# Substitutions in a nanobody against an Austropuccinia psidii protein

The target is a retrotransposon gag domain-containing protein from the myrtle rust fungus, Austropuccinia psidii MF-1. The sequence used here may be just one domain of it.

Target sequence: MDIQNESLSSEKEALKQLPEPSSWPKFSRTGEYDHMELIDYIYGLFIYVPSISDYWITARLNKAFKGHASIWYTKMKQIHGRRNWPWWKSEIIKEDSKGTWI

Starting nanobody (VHH): QVQLQESGGGLVQSGGSLRLSCAASRNILSLFLVGWYRQAPGNQRELVASITREGNTEYVDSVKGRFTISRDIAENTVYLQMNSLNPEDTAVYYCKGYERRNRRLYLYWGKGTQVTVSS

Backbone model:
Amino acid sequence: MDIQNESLSSEKEALKQLPEPSSWPKFSRTGEYDHMELIDYIYGLFIYVPSISDYWITARLNKAFKGHASIWYTKMKQIHGRRNWPWWKSEIIKEDSKGTWI
Amino acid sequence: QVQLQESGGGLVQSGGSLRLSCAASRNILSLFLVGWYRQAPGNQRELVASITREGNTEYVDSVKGRFTISRDIAENTVYLQMNSLNPEDTAVYYCKGYERRNRRLYLYWGKGTQVTVSS
């Protein structure tokens, strides 16, 4: 499929340009790196390499969480499966307004 | 590191206009993205408009046709022209810059400028 072939080629070029997922800042409930900084960081990744696929980012999204937020992320992925970035952004905002993250 | 300083906020009547400025301490072309954000009391901070190093712009739907993001590279400044203002535009407006360096992304904030739109 054209989408798969285009995605693989674009992802290889994107990997050369982006921070490795293991080096992404990790969000938890605490500290100065809050949920809006996480959202802004992901937005920056999409803008820096416009050809990057949504799935390429979201498949690695676990690398952007730690602590209680990582537990929440794992649960949400288990319940809801594969979701795109707009869905995750919406869920992150909702969860922060509840103040629970577990 | 880049320092960003917003200015141009103030009190304006509904239907009025303001132009916000975001002055950068270094060449703005080192930032691959500059965005204007706003936060009203009790709300999450939201992106309003952004401009890439290449000059591509993006706007949130509620400001399309009323706000224009632009820049002056020689002055190291990004602008937000705000026309047809209404009370729902009342917020603190923040400038945010995005830099990629050494395989990391660095995000820089300004301190914000208050915009108040009276009815």

Numbering is sequential along each chain and follows no antibody scheme. The site on the target is mostly helical. It includes acidic E37 and D40, a largely hydrophobic stretch from Y41 to Y48, and residues K16 to E20, where a helix runs into a loop.

Every structure and effect on binding here is computed, so treat each as a reasonable guess and not as a measurement. Each candidate is compared with the parent sequence, the best design up to that point.

## F32->P and E58->D

Binder F32, in CDR1, rests against target G44, I47 and Y48, while binder E58, in CDR2, hydrogen-bonds to target Y43. The candidate with F32->P and E58->D is predicted to bind far less strongly.

No reliable complex emerges. Proline removes the aromatic ring and constrains the backbone, and aspartate has a shorter reach, so either could contribute. Both are dropped.

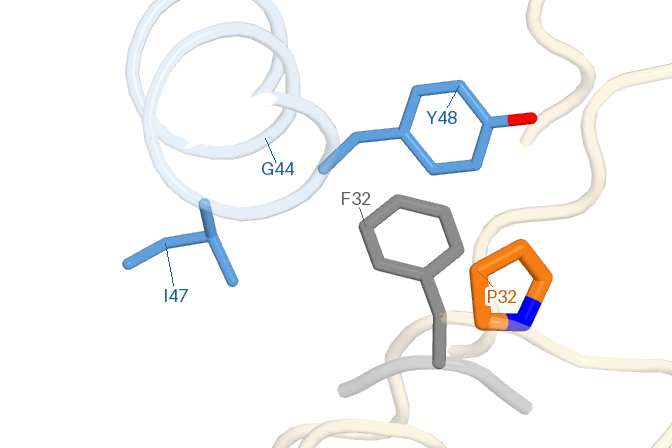
F32->P near target G44, I47 and Y48, with the old side chain gray, the new one orange and target residues blue. The close-ups each come from a single predicted structure, whose polar contacts are dashed; some don't hold up in repeat predictions, and the text doesn't count them.

## L107->Q

Binder L107, in CDR3, lies against target D40 and Y41. The predicted consequence of L107->Q for complex formation is a loss.

Glutamine only grazes those residues. Binder K96 also loses its salt bridge to target E37 and its packing against D40, and binder L105 leaves target P19. In this background, leucine may help seat its neighbors. It stays.

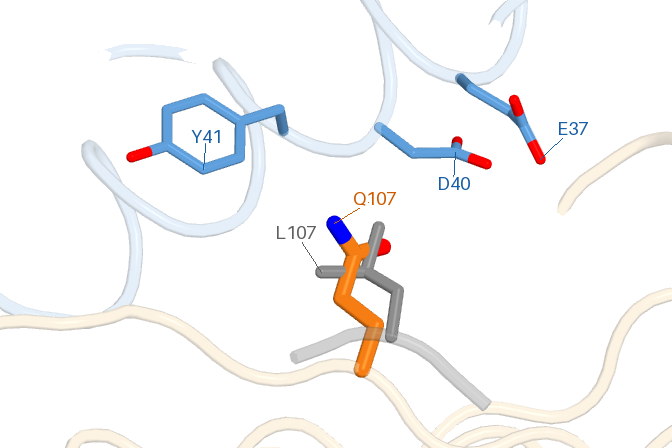
L107->Q beside target E37, D40 and Y41.

## R103->M

Binder R103, in CDR3, leans on target E20 and forms a salt bridge with it. Following R103->M, the nanobody is expected to bind about as tightly as the parent sequence.

Methionine merely brushes target K16 through P19. The salt bridge appears dispensable, perhaps because water competes for both charges. The parent sequence is retained.

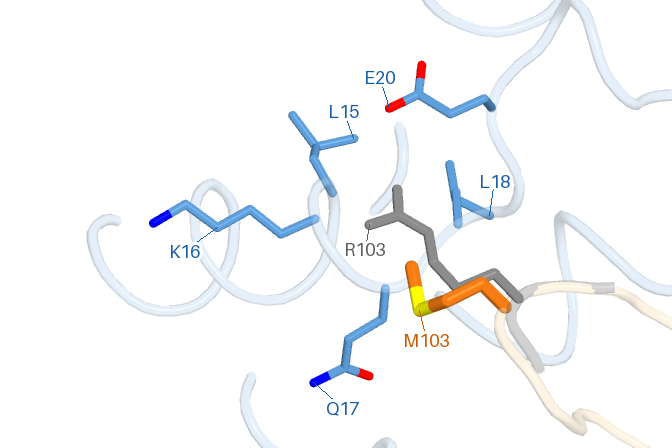
R103->M with target L15, K16, Q17, L18 and E20.

## F32->N

This substitution replaces only the binder ring that covers target G44, I47 and Y48. Relative to the parent sequence, F32->N is predicted to make a much poorer binder.

The candidate cannot be placed on the target with confidence. Glycine leaves room on a helix surface for a large hydrophobic group, and small, polar asparagine probably cannot fill it. F32 stays.

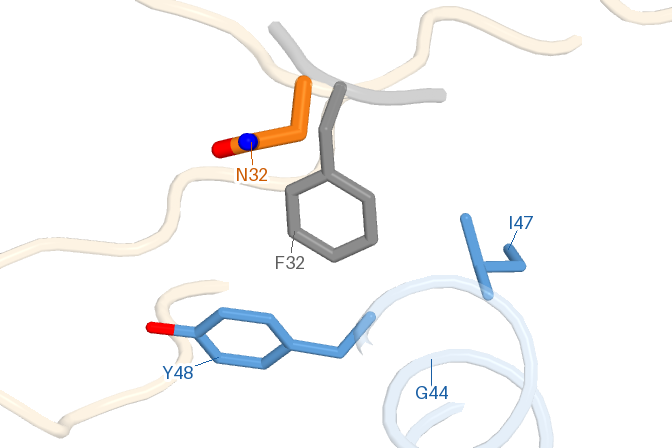
F32->N near target G44, I47 and Y48.

## Y98->K

Binder Y98, in CDR3, sits against target D40 and G44 and hydrogen-bonds to the D40 backbone. I'd call Y98->K a heavy loser for predicted binding.

No trustworthy arrangement is found. Although lysine could pair with the nearby acid, this position seems to need a broad ring more than a charge. The substitution is discarded.

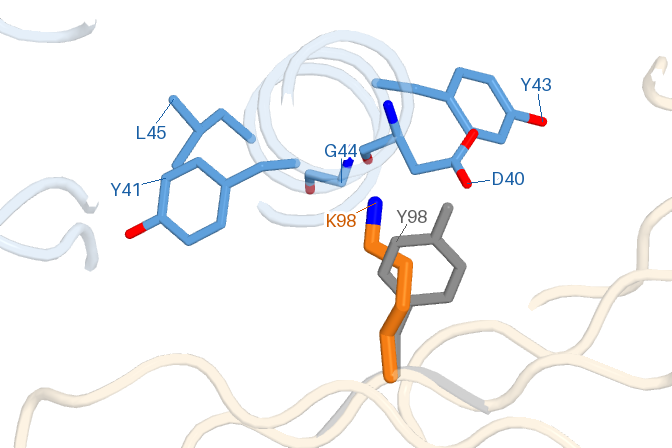
Y98->K laid onto the earlier design's pose, with target D40, Y41, Y43, G44 and L45.

## Y98->F and R104->L

Binder Y98 contacts target D40 and G44, whereas binder R104, also in CDR3, hardly reaches target P19 and S23. The candidate with Y98->F and R104->L is predicted to bind more strongly.

F98 gives up the backbone hydrogen bond but keeps its packing and adds target Y43. Binder framework residue Y37 gains a hydrogen bond to target D40, and L104 remains peripheral. The contacts suggest a better-seated ring, but neither substitution is tested alone. Both enter the parent sequence.

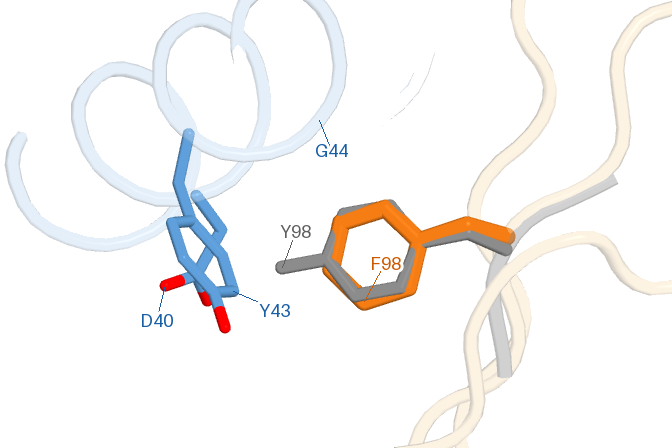
Y98->F beside target D40, Y43 and G44.

## R100->M

Binder R100, in CDR3, meets target Q17 and Y48 through both packing and hydrogen bonds. Following R100->M, the nanobody is predicted to bind more tightly.

Methionine settles against target P19 and Y48. These two rings offer a nonpolar surface, which plausibly suits an uncharged side chain well enough to outweigh the lost hydrogen bonds. M100 is carried forward.

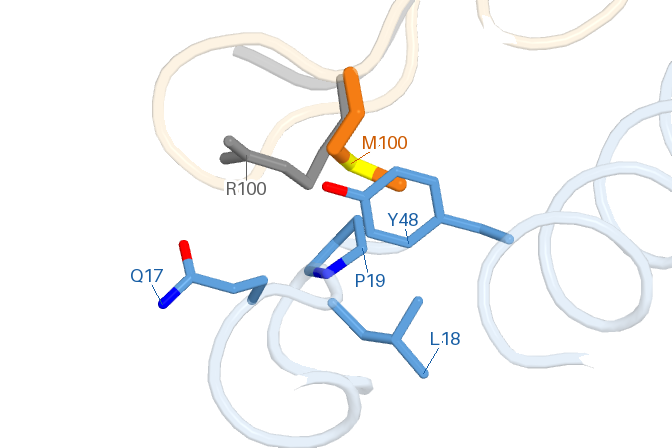
R100->M with target Q17, L18, P19 and Y48.

## S50->K and L107->F

Binder S50, in CDR2, hydrogen-bonds to target Y43, and binder L107 touches target D40 and Y41. Relative to the parent sequence, S50->K with L107->F gives a roughly equivalent binder in the prediction.

K50 keeps the bond and also leans on target Y43, while F107 adds target E37. Binder Q44 gains a hydrogen bond to target D96, but binder Q44, L47 and K96 each lose packing. Gains and losses may cancel, and neither substitution is kept.

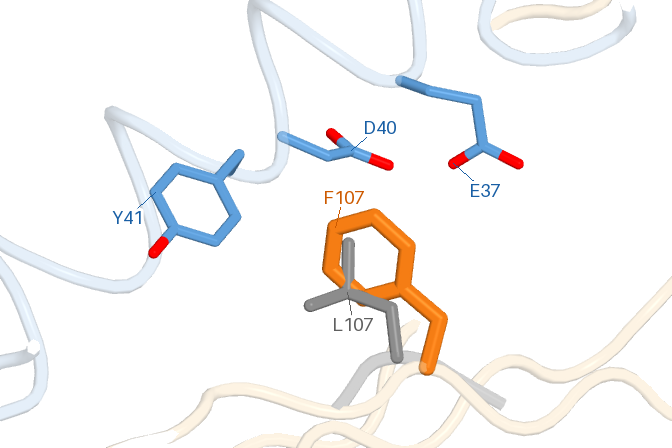
L107->F beside target E37, D40 and Y41.

## E99->Q and L107->Q

Binder E99, in CDR3, has no lasting target contact, while binder L107 rests on target D40 and Y41. I'd call E99->Q with L107->Q neutral for predicted binding.

Q99 likewise finds no partner, and Q107 only skims target Y33, E37, D40 and Y41. L107->Q alone is unfavorable in the starting design, so the newer parent sequence or E99->Q may cushion it; the contacts do not say which. The pair is set aside.

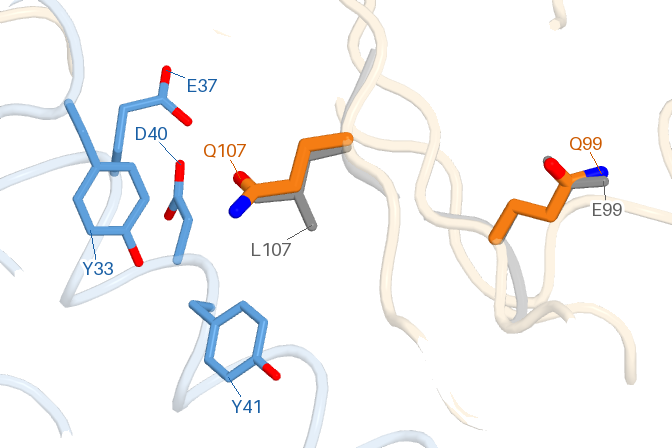
L107->Q and E99->Q with target Y33, E37, D40 and Y41.

## N102->D

Binder N102, in CDR3, makes no consistent contact with the target. The N102->D candidate is expected to bind about as strongly as the parent sequence.

Aspartate makes none either, which likely explains why the added charge matters little. N102 stays.

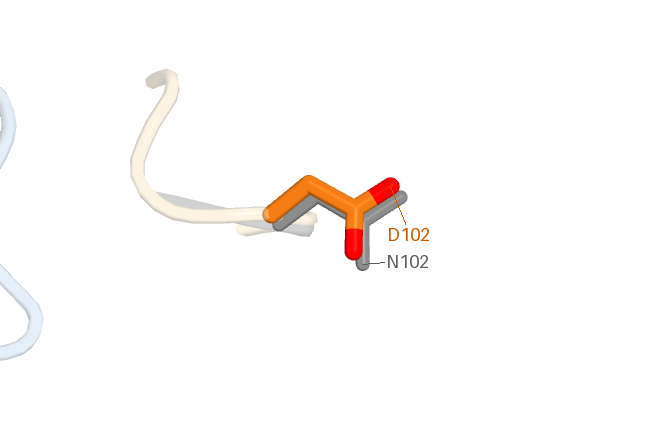
N102->D, with no target residue close enough to draw.

## S50->Q

Binder S50 forms a hydrogen bond with target Y43. The computed consequence of S50->Q for complex formation is no real difference.

Glutamine preserves the bond and adds packing there. However, binder Y37 loses its hold on target D40, and binder Q44 stops resting on target H35, possibly offsetting the gain. Serine is retained.

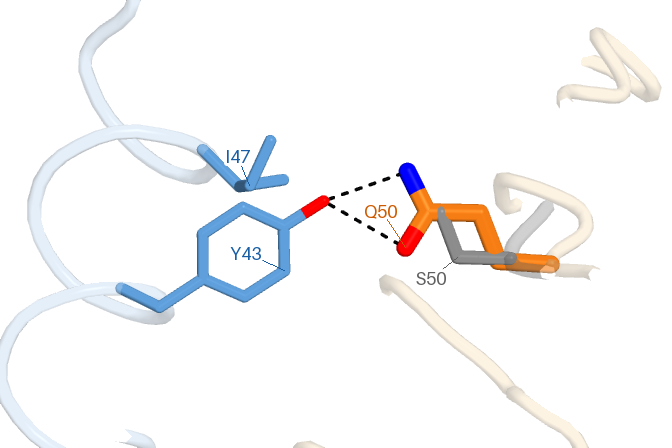
S50->Q near target Y43 and I47.

## F32->M and L33->Y

In CDR1, binder F32 covers target G44, I47 and Y48, and binder L33 touches target Y43 and I47. Following F32->M and L33->Y, the nanobody is expected to bind less tightly.

Both new side chains keep the same partners, although binder Y37 loses target D40 and binder Q44 loses packing against target H35. The neutral S50->Q shares those losses, so a poorer fit in CDR1 may be the cause, through either substitution. Both are dropped.

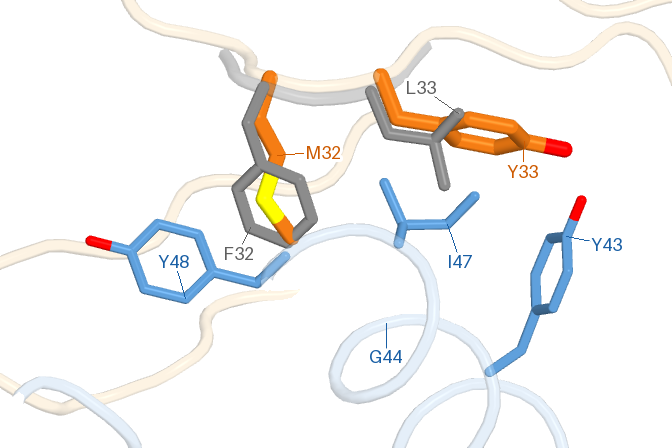
F32->M and L33->Y with target Y43, G44, I47 and Y48.

## L105->P

Binder L105, in CDR3, nestles against target Y41 and G44. Relative to the parent sequence, L105->P is predicted to make a far poorer binder.

No dependable complex is obtained. Proline has less reach and lacks a backbone NH, so it may both remove packing and distort the loop. Leucine stays.

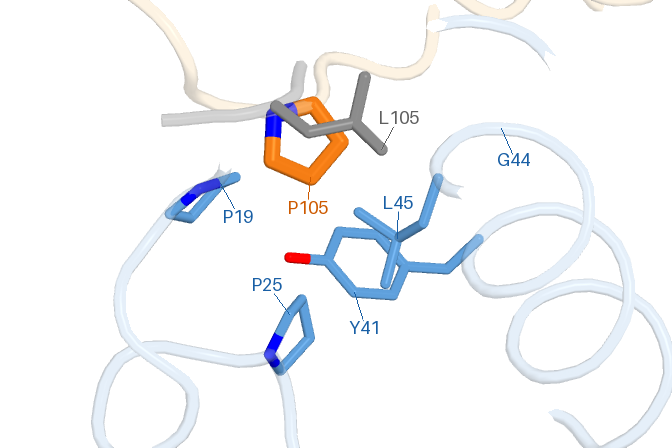
L105->P with target P19, P25, Y41, G44 and L45.

## F98->W and N102->D

Binder F98 lies against target D40, Y43 and G44, while binder N102 has no regular target partner. I'd call F98->W with N102->D neutral for modelled binding.

Tryptophan covers target D40 and Y43 and hydrogen-bonds to the D40 backbone, but no longer packs against G44. Binder D102 remains unengaged. Position 98 apparently accommodates a larger aromatic ring, but the parent sequence stands.

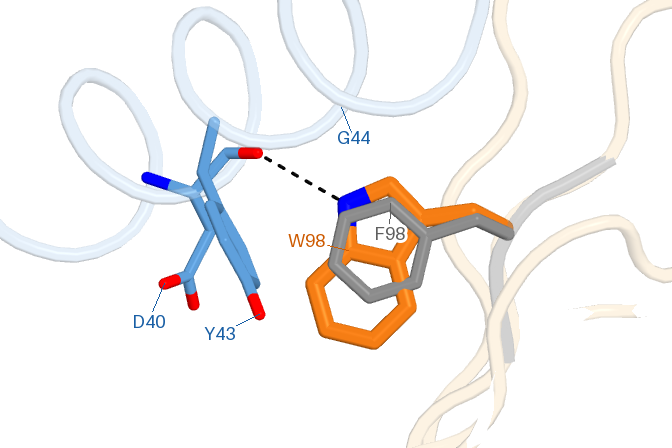
F98->W beside target D40, Y43 and G44.

## E99->Q

Binder E99, which lacks a stable target contact, now changes alone. The E99->Q candidate is predicted to bind as strongly as the parent sequence, or nearly so.

Glutamine also stays out of the interface. Binder W109 loses its hydrogen bond to target E37, and binder Q44 its packing against target H35, at little apparent cost. E99 is retained.

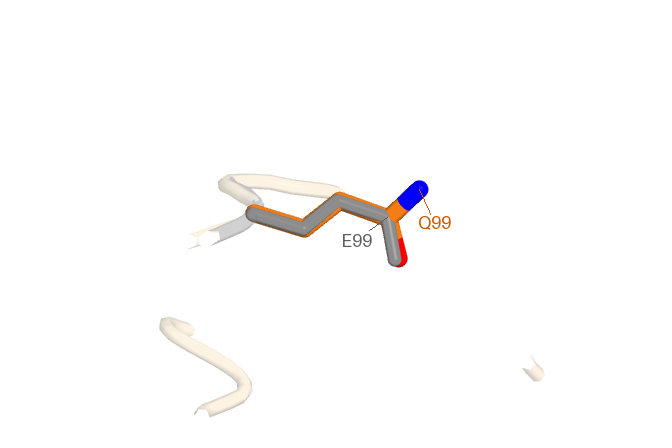
E99->Q, with no target residue near enough to show.

## R103->E

In the current parent sequence, binder R103 hydrogen-bonds to the backbone of target K16 and L18, leans on Q17 and forms a salt bridge with E20. For complex formation, the predicted consequence of R103->E is essentially no change.

Glutamate keeps only the contact with target Q17. Together with R103->M, this suggests that the arginine's polar contacts bring little net benefit. The substitution is not adopted.

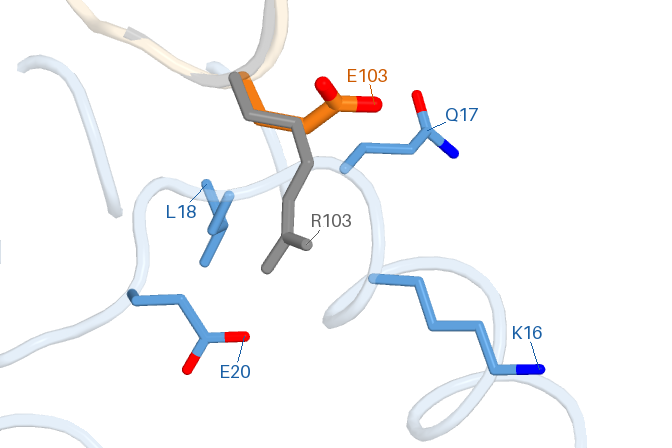
R103->E near target K16, Q17, L18 and E20.

## M100->I and L107->R

Binder M100 touches target P19 and Y48, and binder L107 touches target D40 and Y41. Following M100->I and L107->R, the nanobody is expected to bind about as tightly as the parent sequence.

Isoleucine keeps target Y48 and trades P19 for Q17. Arginine lies along target Y41, forms a salt bridge with E37 and hydrogen-bonds to the E37 backbone. These bonds may make up for lost packing, though the two substitutions cannot be judged separately. Neither is kept.

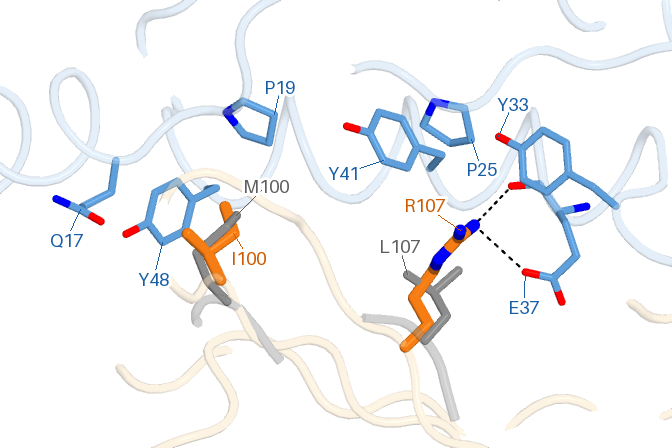
L107->R and M100->I with target residues including Q17, P19, E37, Y41 and Y48.

## The final design and what the target wants

The best design carries Y98->F, R104->L and R100->M, and is predicted to bind far better than the starting nanobody, with a confidently modelled interface.

Final sequence: QVQLQESGGGLVQSGGSLRLSCAASRNILSLFLVGWYRQAPGNQRELVASITREGNTEYVDSVKGRFTISRDIAENTVYLQMNSLNPEDTAVYYCKGFEMRNRLLYLYWGKGTQVTVSS

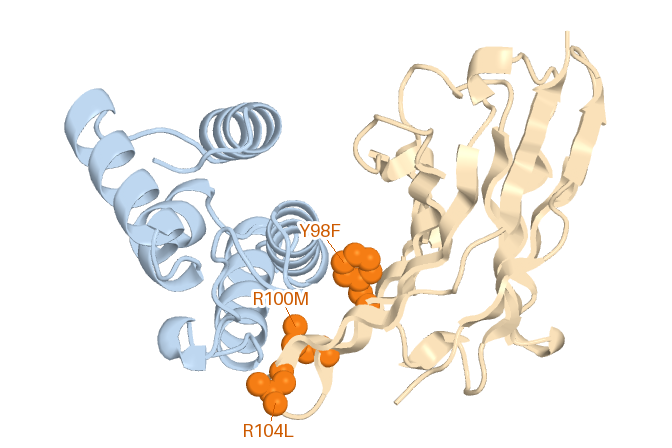
The final complex, with the target pale blue, the binder pale orange and side chains that differ from the start as orange spheres.

The predictions favor hydrophobic coverage of the helix around target G44: phenylalanine at binder position 32, an aromatic ring at 98 and leucine at 105. They also favor a nonpolar side chain at binder position 100, against target Y48, and methionine there is the only gain traced to a single substitution.

Around this core, binder K96, Y37 and W109 supply charge and hydrogen bonds to the acidic patch of target E37 and D40, although no candidate tests them directly. Binder positions 50, 99, 102 and 103 tolerate the substitutions tried. Position 107 accepts varied side chains in paired substitutions, but glutamine alone weakens predicted binding in the starting design.

The binder changes to avoid are asparagine at 32, lysine at 98 and proline at 105, along with the pairs F32->P with E58->D and F32->M with L33->Y. Overall, the predictions reward well-fitted nonpolar side chains over the helix more than polar contacts at the edge of the site.